The target is a bacterial DUF5615 domain-containing protein: MKFLIDECLHTSLVAVAGDYGHDCFHINWLGLSGETDWDLMPRIVEEDFTFVTNNARDFRKLYAKEELHAGLVIIVPQVLPELQRQLFALTLQELIEGGEIVNEVIEVSLDGDEAILTRYSLPGD

Our starting binder is a nanobody, numbered sequentially along its chain: QLQLVESGGGLVQAGGSMRLSCAASRNVENFIMGWHRQAPGKQRELVAKILLDLTLYADSVKGRFTISRDNTKNTVYLQMNSLKVEDTAVYYCAANEPGYTEIYWGQGTQVTVSS

Structure prediction before any mutation:
Amino acid sequence: MKFLIDECLHTSLVAVAGDYGHDCFHINWLGLSGETDWDLMPRIVEEDFTFVTNNARDFRKLYAKEELHAGLVIIVPQVLPELQRQLFALTLQELIEGGEIVNEVIEVSLDGDEAILTRYSLPGD
Amino acid sequence: QLQLVESGGGLVQAGGSMRLSCAASRNVENFIMGWHRQAPGKQRELVAKILLDLTLYADSVKGRFTISRDNTKNTVYLQMNSLKVEDTAVYYCAANEPGYTEIYWGQGTQVTVSS
Repeated sequence: MKFLIDECLHTSLVAVAGDYGHDCFHINWLGLSGETDWDLMPRIVEEDFTFVTNNARDFRKLYAKEELHAGLVIIVPQVLPELQRQLFALTLQELIEGGEIVNEVIEVSLDGDEAILTRYSLPGD
Repeated sequence: QLQLVESGGGLVQAGGSMRLSCAASRNVENFIMGWHRQAPGKQRELVAKILLDLTLYADSVKGRFTISRDNTKNTVYLQMNSLKVEDTAVYYCAANEPGYTEIYWGQGTQVTVSS
């Protein structure tokens, strides 16, 4: 898979995806920092990125308008990089078990020490 | 290369408790460890996972089951409380080393909850 990590998430997530054999880029490395979400979407879709962000509200709305996309990962909690990497590793392991994320969203949140993974279609049925 | 051996299953009355153990043949401290179950005529389903101190539970077991680990014994546990008849299944231990796609499975242990 090919991941794009949003500027709000730590660059060390690139290595986590790479360990699983995925291509992964951070938005800062592509010179796309500071782009509006609306302007970023055509690039994400055209280049077949699976996008990784903590901005659930804005990207749910944008992805709801996309007929075909390579998937969205939302890591909801604002946490330190070590915990971001652990949540992302659980997500990547879910992709091994659950398969491709085409037209789907994986949201990852925390309740204390408990991770909560929610996988759903977007656009919805 | 990695062997997992489950133990602790058996027959228990509804409302009872049981603890499953999964012994690993080597250190699994950095692995994603988990429990899955398969009831007769159903597909295997996730029960719980643990990565370091981070845990994840299926909705059907949340608040009743607890996954834990003892890295000094290379062992992962599933404490099952308030057991229900629908918890009857073969329970499997699973291990995945981060950065590898292979999942190691144990042989399974039967849990039977009687009313």

Every structure and binding outcome here comes from computation, and none has been measured.

With L56Y/T101L installed, the binder is predicted to be far inferior to the starting design, our template. In the template, Leu56 in CDR2 rests against the target's Ala115 and Leu117, and Thr101 in CDR3 meets the target's Ile96. After the swaps, the binder cannot be placed reliably. Tyrosine may be too bulky for that strand surface, but we have no new contacts to check.

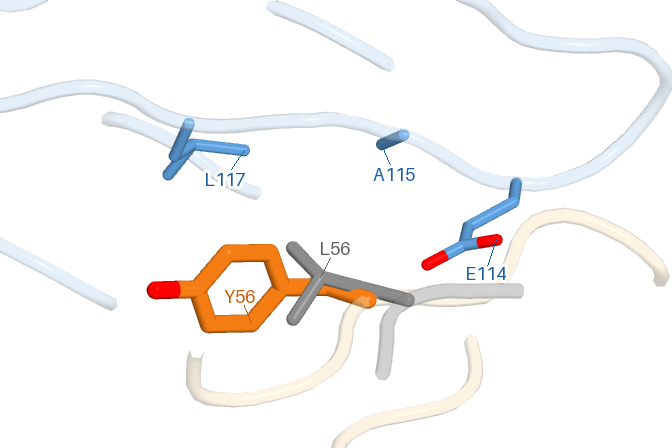
L56Y beside target Glu114, Ala115 and Leu117, with the old side chain gray, the new one orange and target residues blue. Dashes in these pictures mark polar contacts in a single prediction; some don't hold up in repeat predictions, and the text doesn't count them.

If G99M/I103W is made, we expect far worse binding. Both CDR3 positions only graze the target in the template. Now Met99 lies against target Asp19, and Trp103 against target Gln93 and Glu97, while the binder's Thr101 loses target Ile96. Perhaps the added bulk shifts the loop at a cost the new contacts cannot repay.

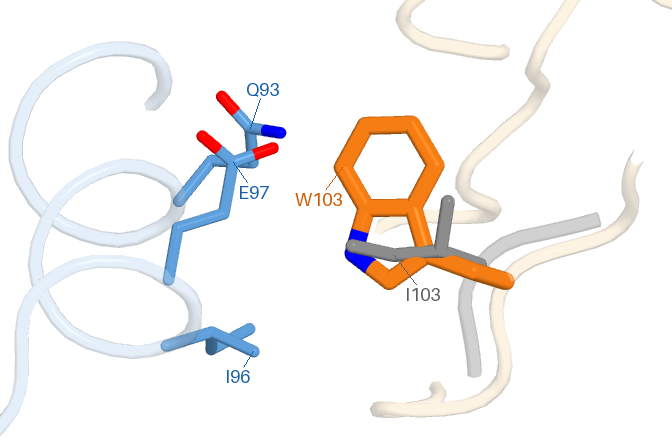
I103W with target Gln93, Ile96 and Glu97.

Variant L54T/L56W is predicted to lower affinity sharply. The template's Leu54, in CDR2, nestles among Leu83, Gln86, Leu87 and Leu90 on a target helix. Threonine offers that largely greasy patch a shorter, more polar side chain, while tryptophan greatly enlarges position 56. No dependable binding arrangement emerges, and either swap could be responsible.

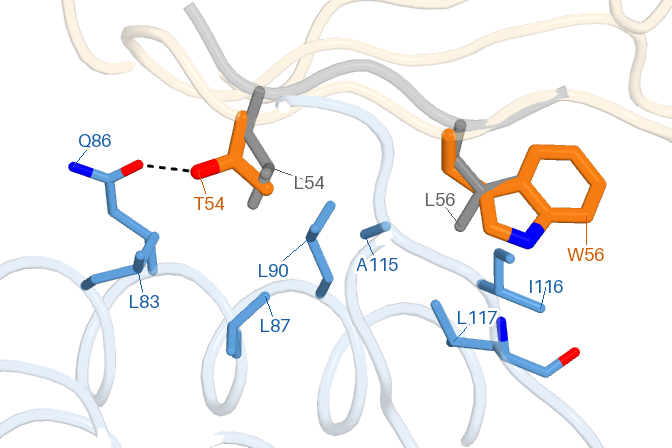
L54T/L56W with target Leu83, Gln86, Leu87, Leu90, Ala115, Ile116 and Leu117.

As for I32L/T55N, the modelled binder holds on far more loosely. Asn55 in CDR2 keeps threonine's backbone hydrogen bonds to target Asp113 and Ala115. In CDR1, however, Leu32 retains target Gln93 but loses target Leu90, which isoleucine reached. The binder's Lys49 also loses its hydrogen bond to target Gln93, and its Leu51 leaves target Gln86, suggesting a disturbance that spreads along the helix.

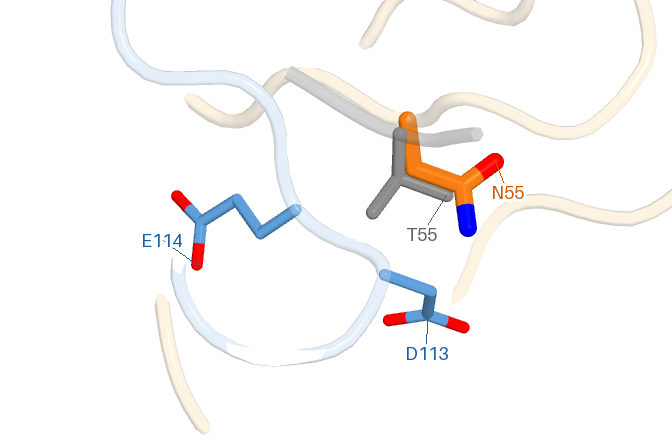
T55N beside target Asp113 and Glu114.

With T55I/I103L installed, the prediction is an inferior binder. Ile55 preserves the backbone bonds to target Asp113 and Ala115, and binder position 103 still only brushes the target. The contacts do not explain the loss, though isoleucine does remove a hydroxyl beside an acidic stretch of the target.

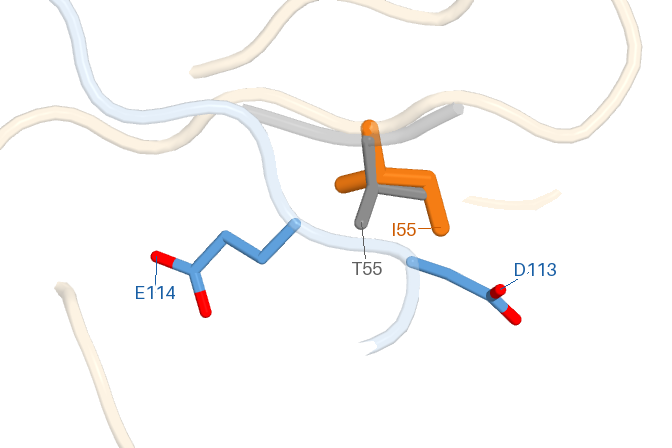
T55I beside target Asp113 and Glu114.

If N96F/Y100P is made, the binder is expected to bind better. In CDR3, Asn96 touches target Gln93, whereas Phe96 reaches target Glu97 as well. A flat ring can cover the carbon stems of these polar side chains. The binder's Tyr100 only skims target Tyr20 and Ile96, and Pro100 makes no lasting contact, though it may stiffen the loop. Either swap could help, and both go into our new template.

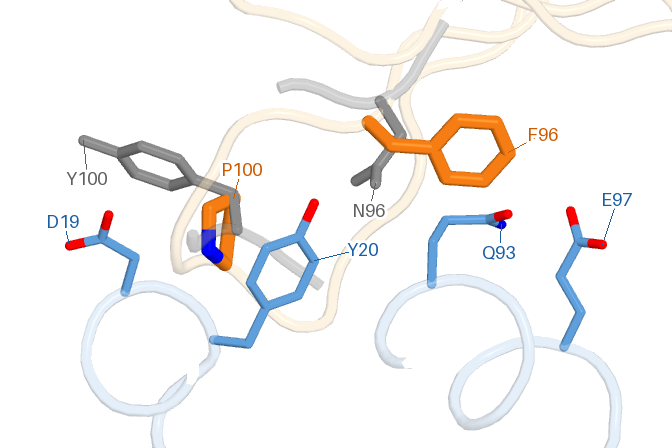
N96F/Y100P with target Asp19, Tyr20, Gln93 and Glu97.

Variant L56I/F96N is computed to lower affinity. Ile56 keeps target Ala115 but trades target Leu117 for Leu90, and the restored Asn96 scarcely reaches target Gln93. The binder's His36 and Lys49 lose hydrogen bonds to target Glu97 and Gln93, respectively. New contacts between CDR3 and target Tyr20 apparently do not compensate.

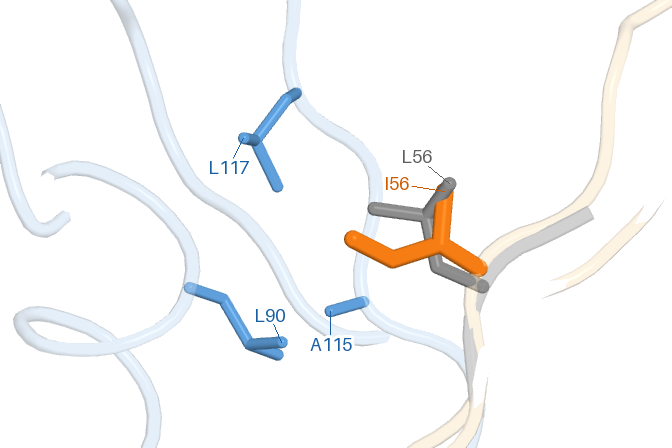
L56I with target Leu90, Ala115 and Leu117.

For L51I/T101P, the prediction is looser binding. Ile51 in CDR2 meets target Gln86 and Leu90 just as leucine does, while the faint contact at binder position 101 moves from target Ile96 to Asp19 and Tyr20. These contacts offer no clear cause, although both swaps restrict the shapes the backbone can adopt.

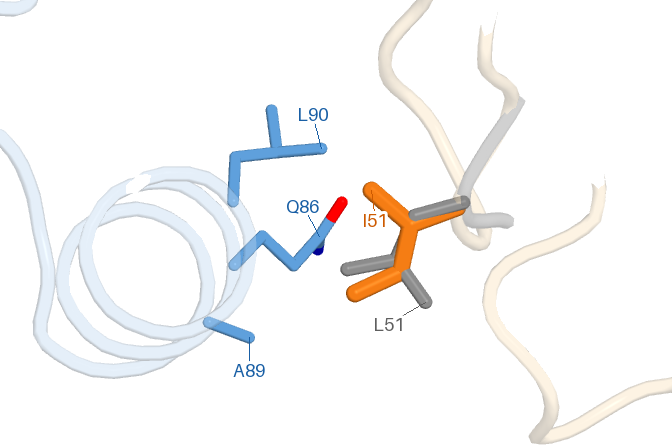
L51I with target Gln86, Ala89 and Leu90.

With L56Y/Y57E installed, we expect a far inferior binder, and there is no trustworthy complex to inspect. The template's Leu56 lies on target Ala115 and Leu117, and its Tyr57 on target Glu114. Glutamate at 57 would bring one negative charge toward another, possibly adding repulsion to crowding at 56.

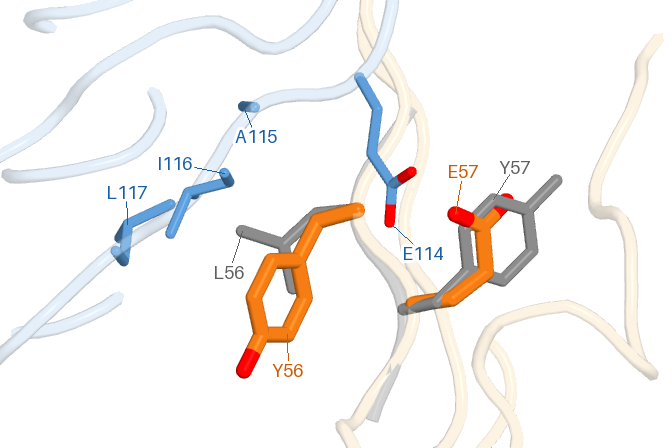
L56Y/Y57E with target Glu114, Ala115, Ile116 and Leu117.

If L56Y/F96S is made, predicted binding is far worse, again without a reliable placement. Serine removes the ring that covers target Gln93 and Glu97, and tyrosine replaces the leucine on target Ala115 and Leu117. Tyr56 has now fared badly with three different partners, which makes it the likely culprit, although we have not seen it alone.

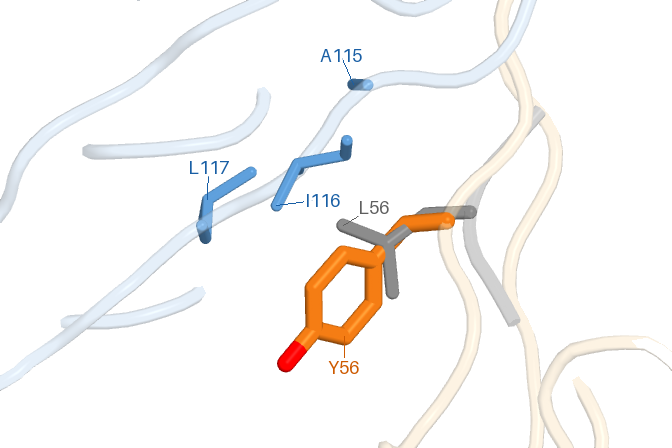
L56Y with target Ala115, Ile116 and Leu117.

Variant I32V/T55D is modelled as affinity-lowering. The shorter Val32 keeps target Gln93 but loses target Leu90. Asp55 maintains the backbone pairing, yet gives up threonine's additional hydrogen bond to the backbone of target Asp113 and puts an acid near target Asp113 and Glu114. Both lost packing and unfavorable charge are plausible causes.

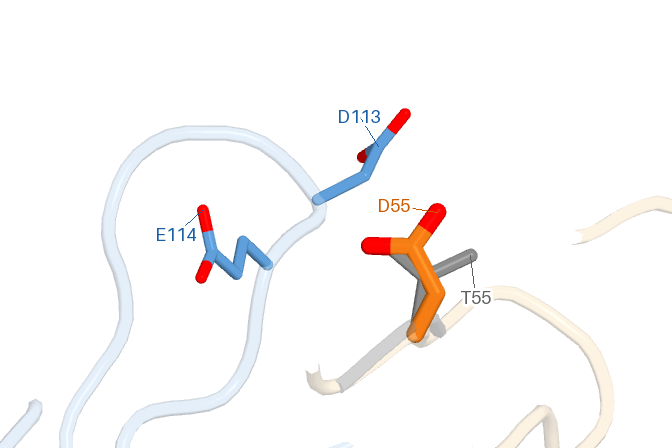
T55D beside target Asp113 and Glu114.

As for T55R/G99L, this design is predicted to bind about as well as the template. Arg55 keeps the backbone pairing and exchanges threonine's additional hydrogen bond for a salt bridge with target Asp113. Leu99 retains glycine's backbone bond to target Asp19. It looks like an even trade, and the template stays as it is.

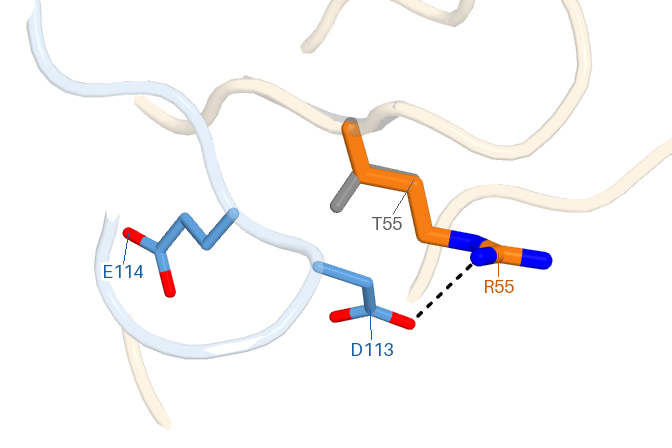
T55R beside target Asp113 and Glu114.

With L51F/G99K installed, the binder is predicted to be superior. Phe51 keeps leucine's contacts with target Gln86 and Leu90 and extends to target Ala89, whose small side chain plausibly leaves room for a ring. Lys99 replaces a backbone bond to target Asp19 with packing and a salt bridge. The binder's Asp53 also gains hydrogen bonds to target Gln86 while approaching the like-charged target Glu82. Similar Asp53 contacts appear with I32L/T55N and I32V/T55D, so they are no guarantee of improvement. We cannot divide the credit, and both swaps join the template.

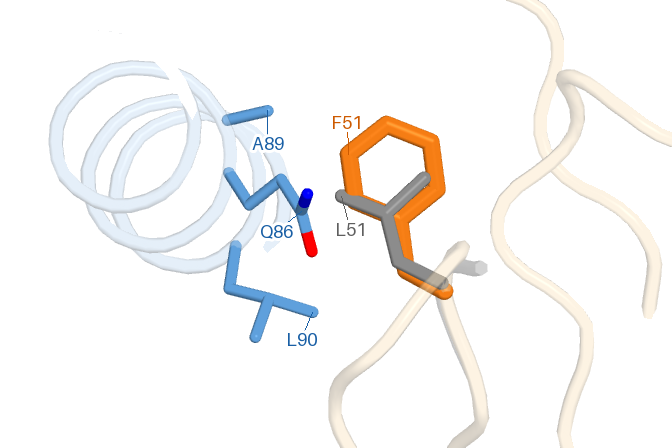
L51F with target Gln86, Ala89 and Leu90.

If T55I/Y57K is made, we expect far worse binding. Ile55 keeps the backbone pairing, and Lys57 lies against target Glu114 as tyrosine does, but forms no salt bridge despite the opposite charges. Meanwhile, the binder's Asp53 loses its hydrogen bonds to target Gln86, hinting that CDR2 sits differently.

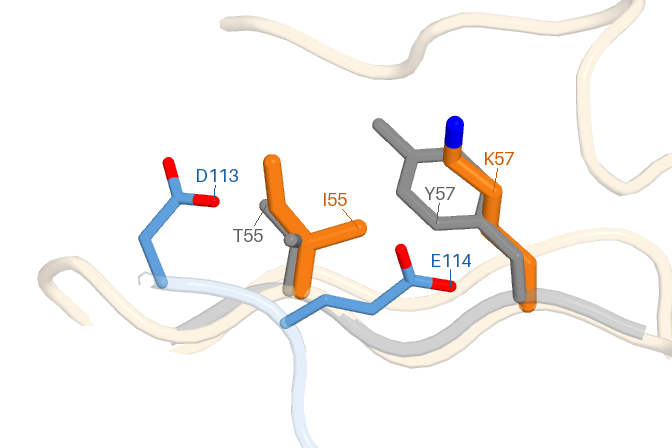
T55I/Y57K beside target Asp113 and Glu114.

Variant T55I/F96N is computed to lower affinity greatly. In this template, Phe96 spans target Tyr20, Gln93 and Ile96, while Asn96 reaches only Gln93. Ile55 holds the backbone pairing, but the bonds from binder Asp53 to target Gln86 disappear again. The binder's Thr101 and Ile103 pick up target Tyr20 and Ile96, apparently without making up the difference.

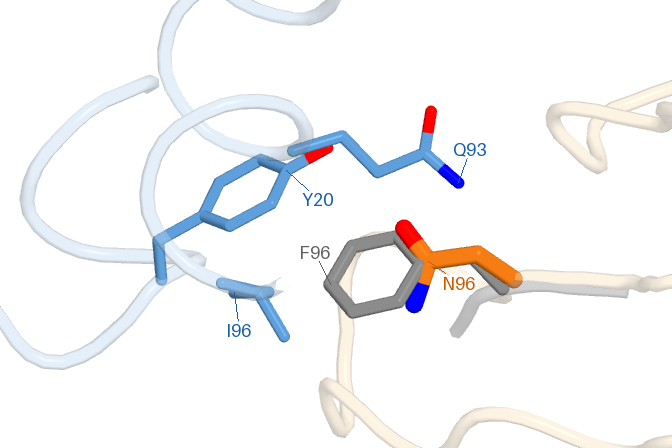
F96N with target Tyr20, Gln93 and Ile96.

For L56F/T101N, the prediction is much looser binding. Where Leu56 covers both target Ala115 and Leu117, Phe56 meets only Leu117, and the binder's framework Lys62 no longer rests against target Glu114. Asn101, like the threonine it replaces, hardly reaches the target. A ring that fits poorly on the strand seems the likelier cause, in keeping with tyrosine and tryptophan at this position.

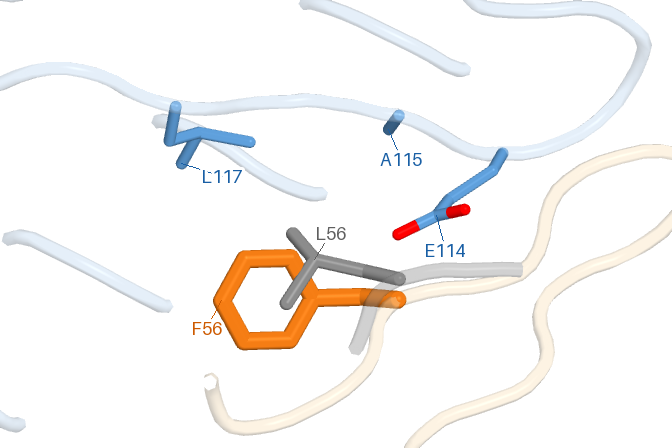
L56F with target Glu114, Ala115 and Leu117.

With D53G/F96N installed, the modelled binder is roughly equivalent to the template. Gly53 in CDR2 gives up the hydrogen bonds to target Gln86, but also removes a negative charge near target Glu82. Asn96 loses the ring's contact with target Ile96, and this time hydrogen bonds to target Tyr20 and Gln93. Those bonds, or relief from repulsion, may offset the missing ring. Neither swap is carried forward.

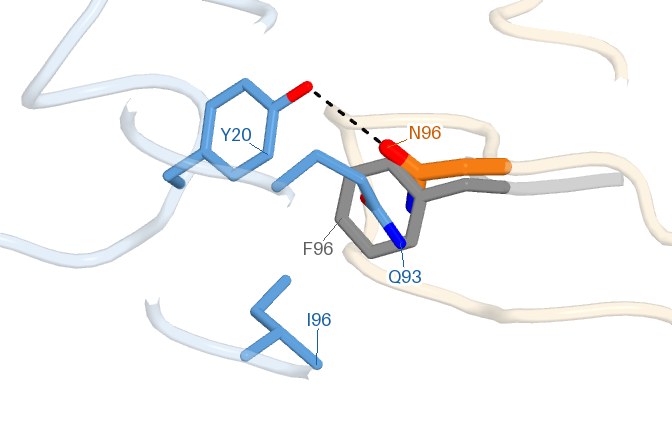
F96N with target Tyr20, Gln93 and Ile96.

Our best design overall carries L51F/N96F/G99K/Y100P. It is predicted to bind better than the start, and its interface is modelled with confidence. Here is its sequence: QLQLVESGGGLVQAGGSMRLSCAASRNVENFIMGWHRQAPGKQRELVAKIFLDLTLYADSVKGRFTISRDNTKNTVYLQMNSLKVEDTAVYYCAAFEPKPTEIYWGQGTQVTVSS

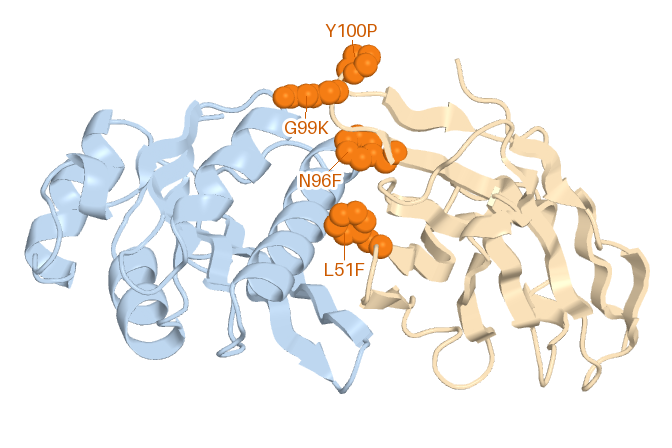
The whole final complex, with the target pale blue, the binder pale orange and the side chains that differ from the start as orange spheres.

So what does this target want from a binder? The predictions favor a hydrophobic core built mainly from CDR2. The binder's Leu54 sits among target Leu83, Gln86, Leu87 and Leu90, and its Phe51 spreads over target Gln86, Ala89 and Leu90. From CDR1, Ile32 reaches target Leu90, which leucine and valine miss. On the target's strand, the preference at binder position 56 is leucine. Every design with an aromatic ring there is predicted to bind far worse, and the one with isoleucine also falls short.

Around that core, the models favor backbone pairing and complementary charge. Binder position 55 pairs with target Asp113 and Ala115, and threonine suits it. Arginine appears tolerated there, while isoleucine, asparagine and aspartate occur only in poorer designs. The binder's Lys49, Lys62 and Lys99 form salt bridges with target Glu97, Glu114 and Asp19, respectively, and its Tyr57 seems better kept than exchanged for either charge. In CDR3, Phe96 covers target Tyr20, Gln93 and Ile96, although asparagine holds its own when paired with Gly53.

Because the swaps all come in pairs, these preferences remain inferences. Taken together, the predictions favor keeping Ile32 and the leucines at 54 and 56, placing rings at 51 and 96 while avoiding them at 56, and meeting the target's acidic rim with positive charges that can form salt bridges.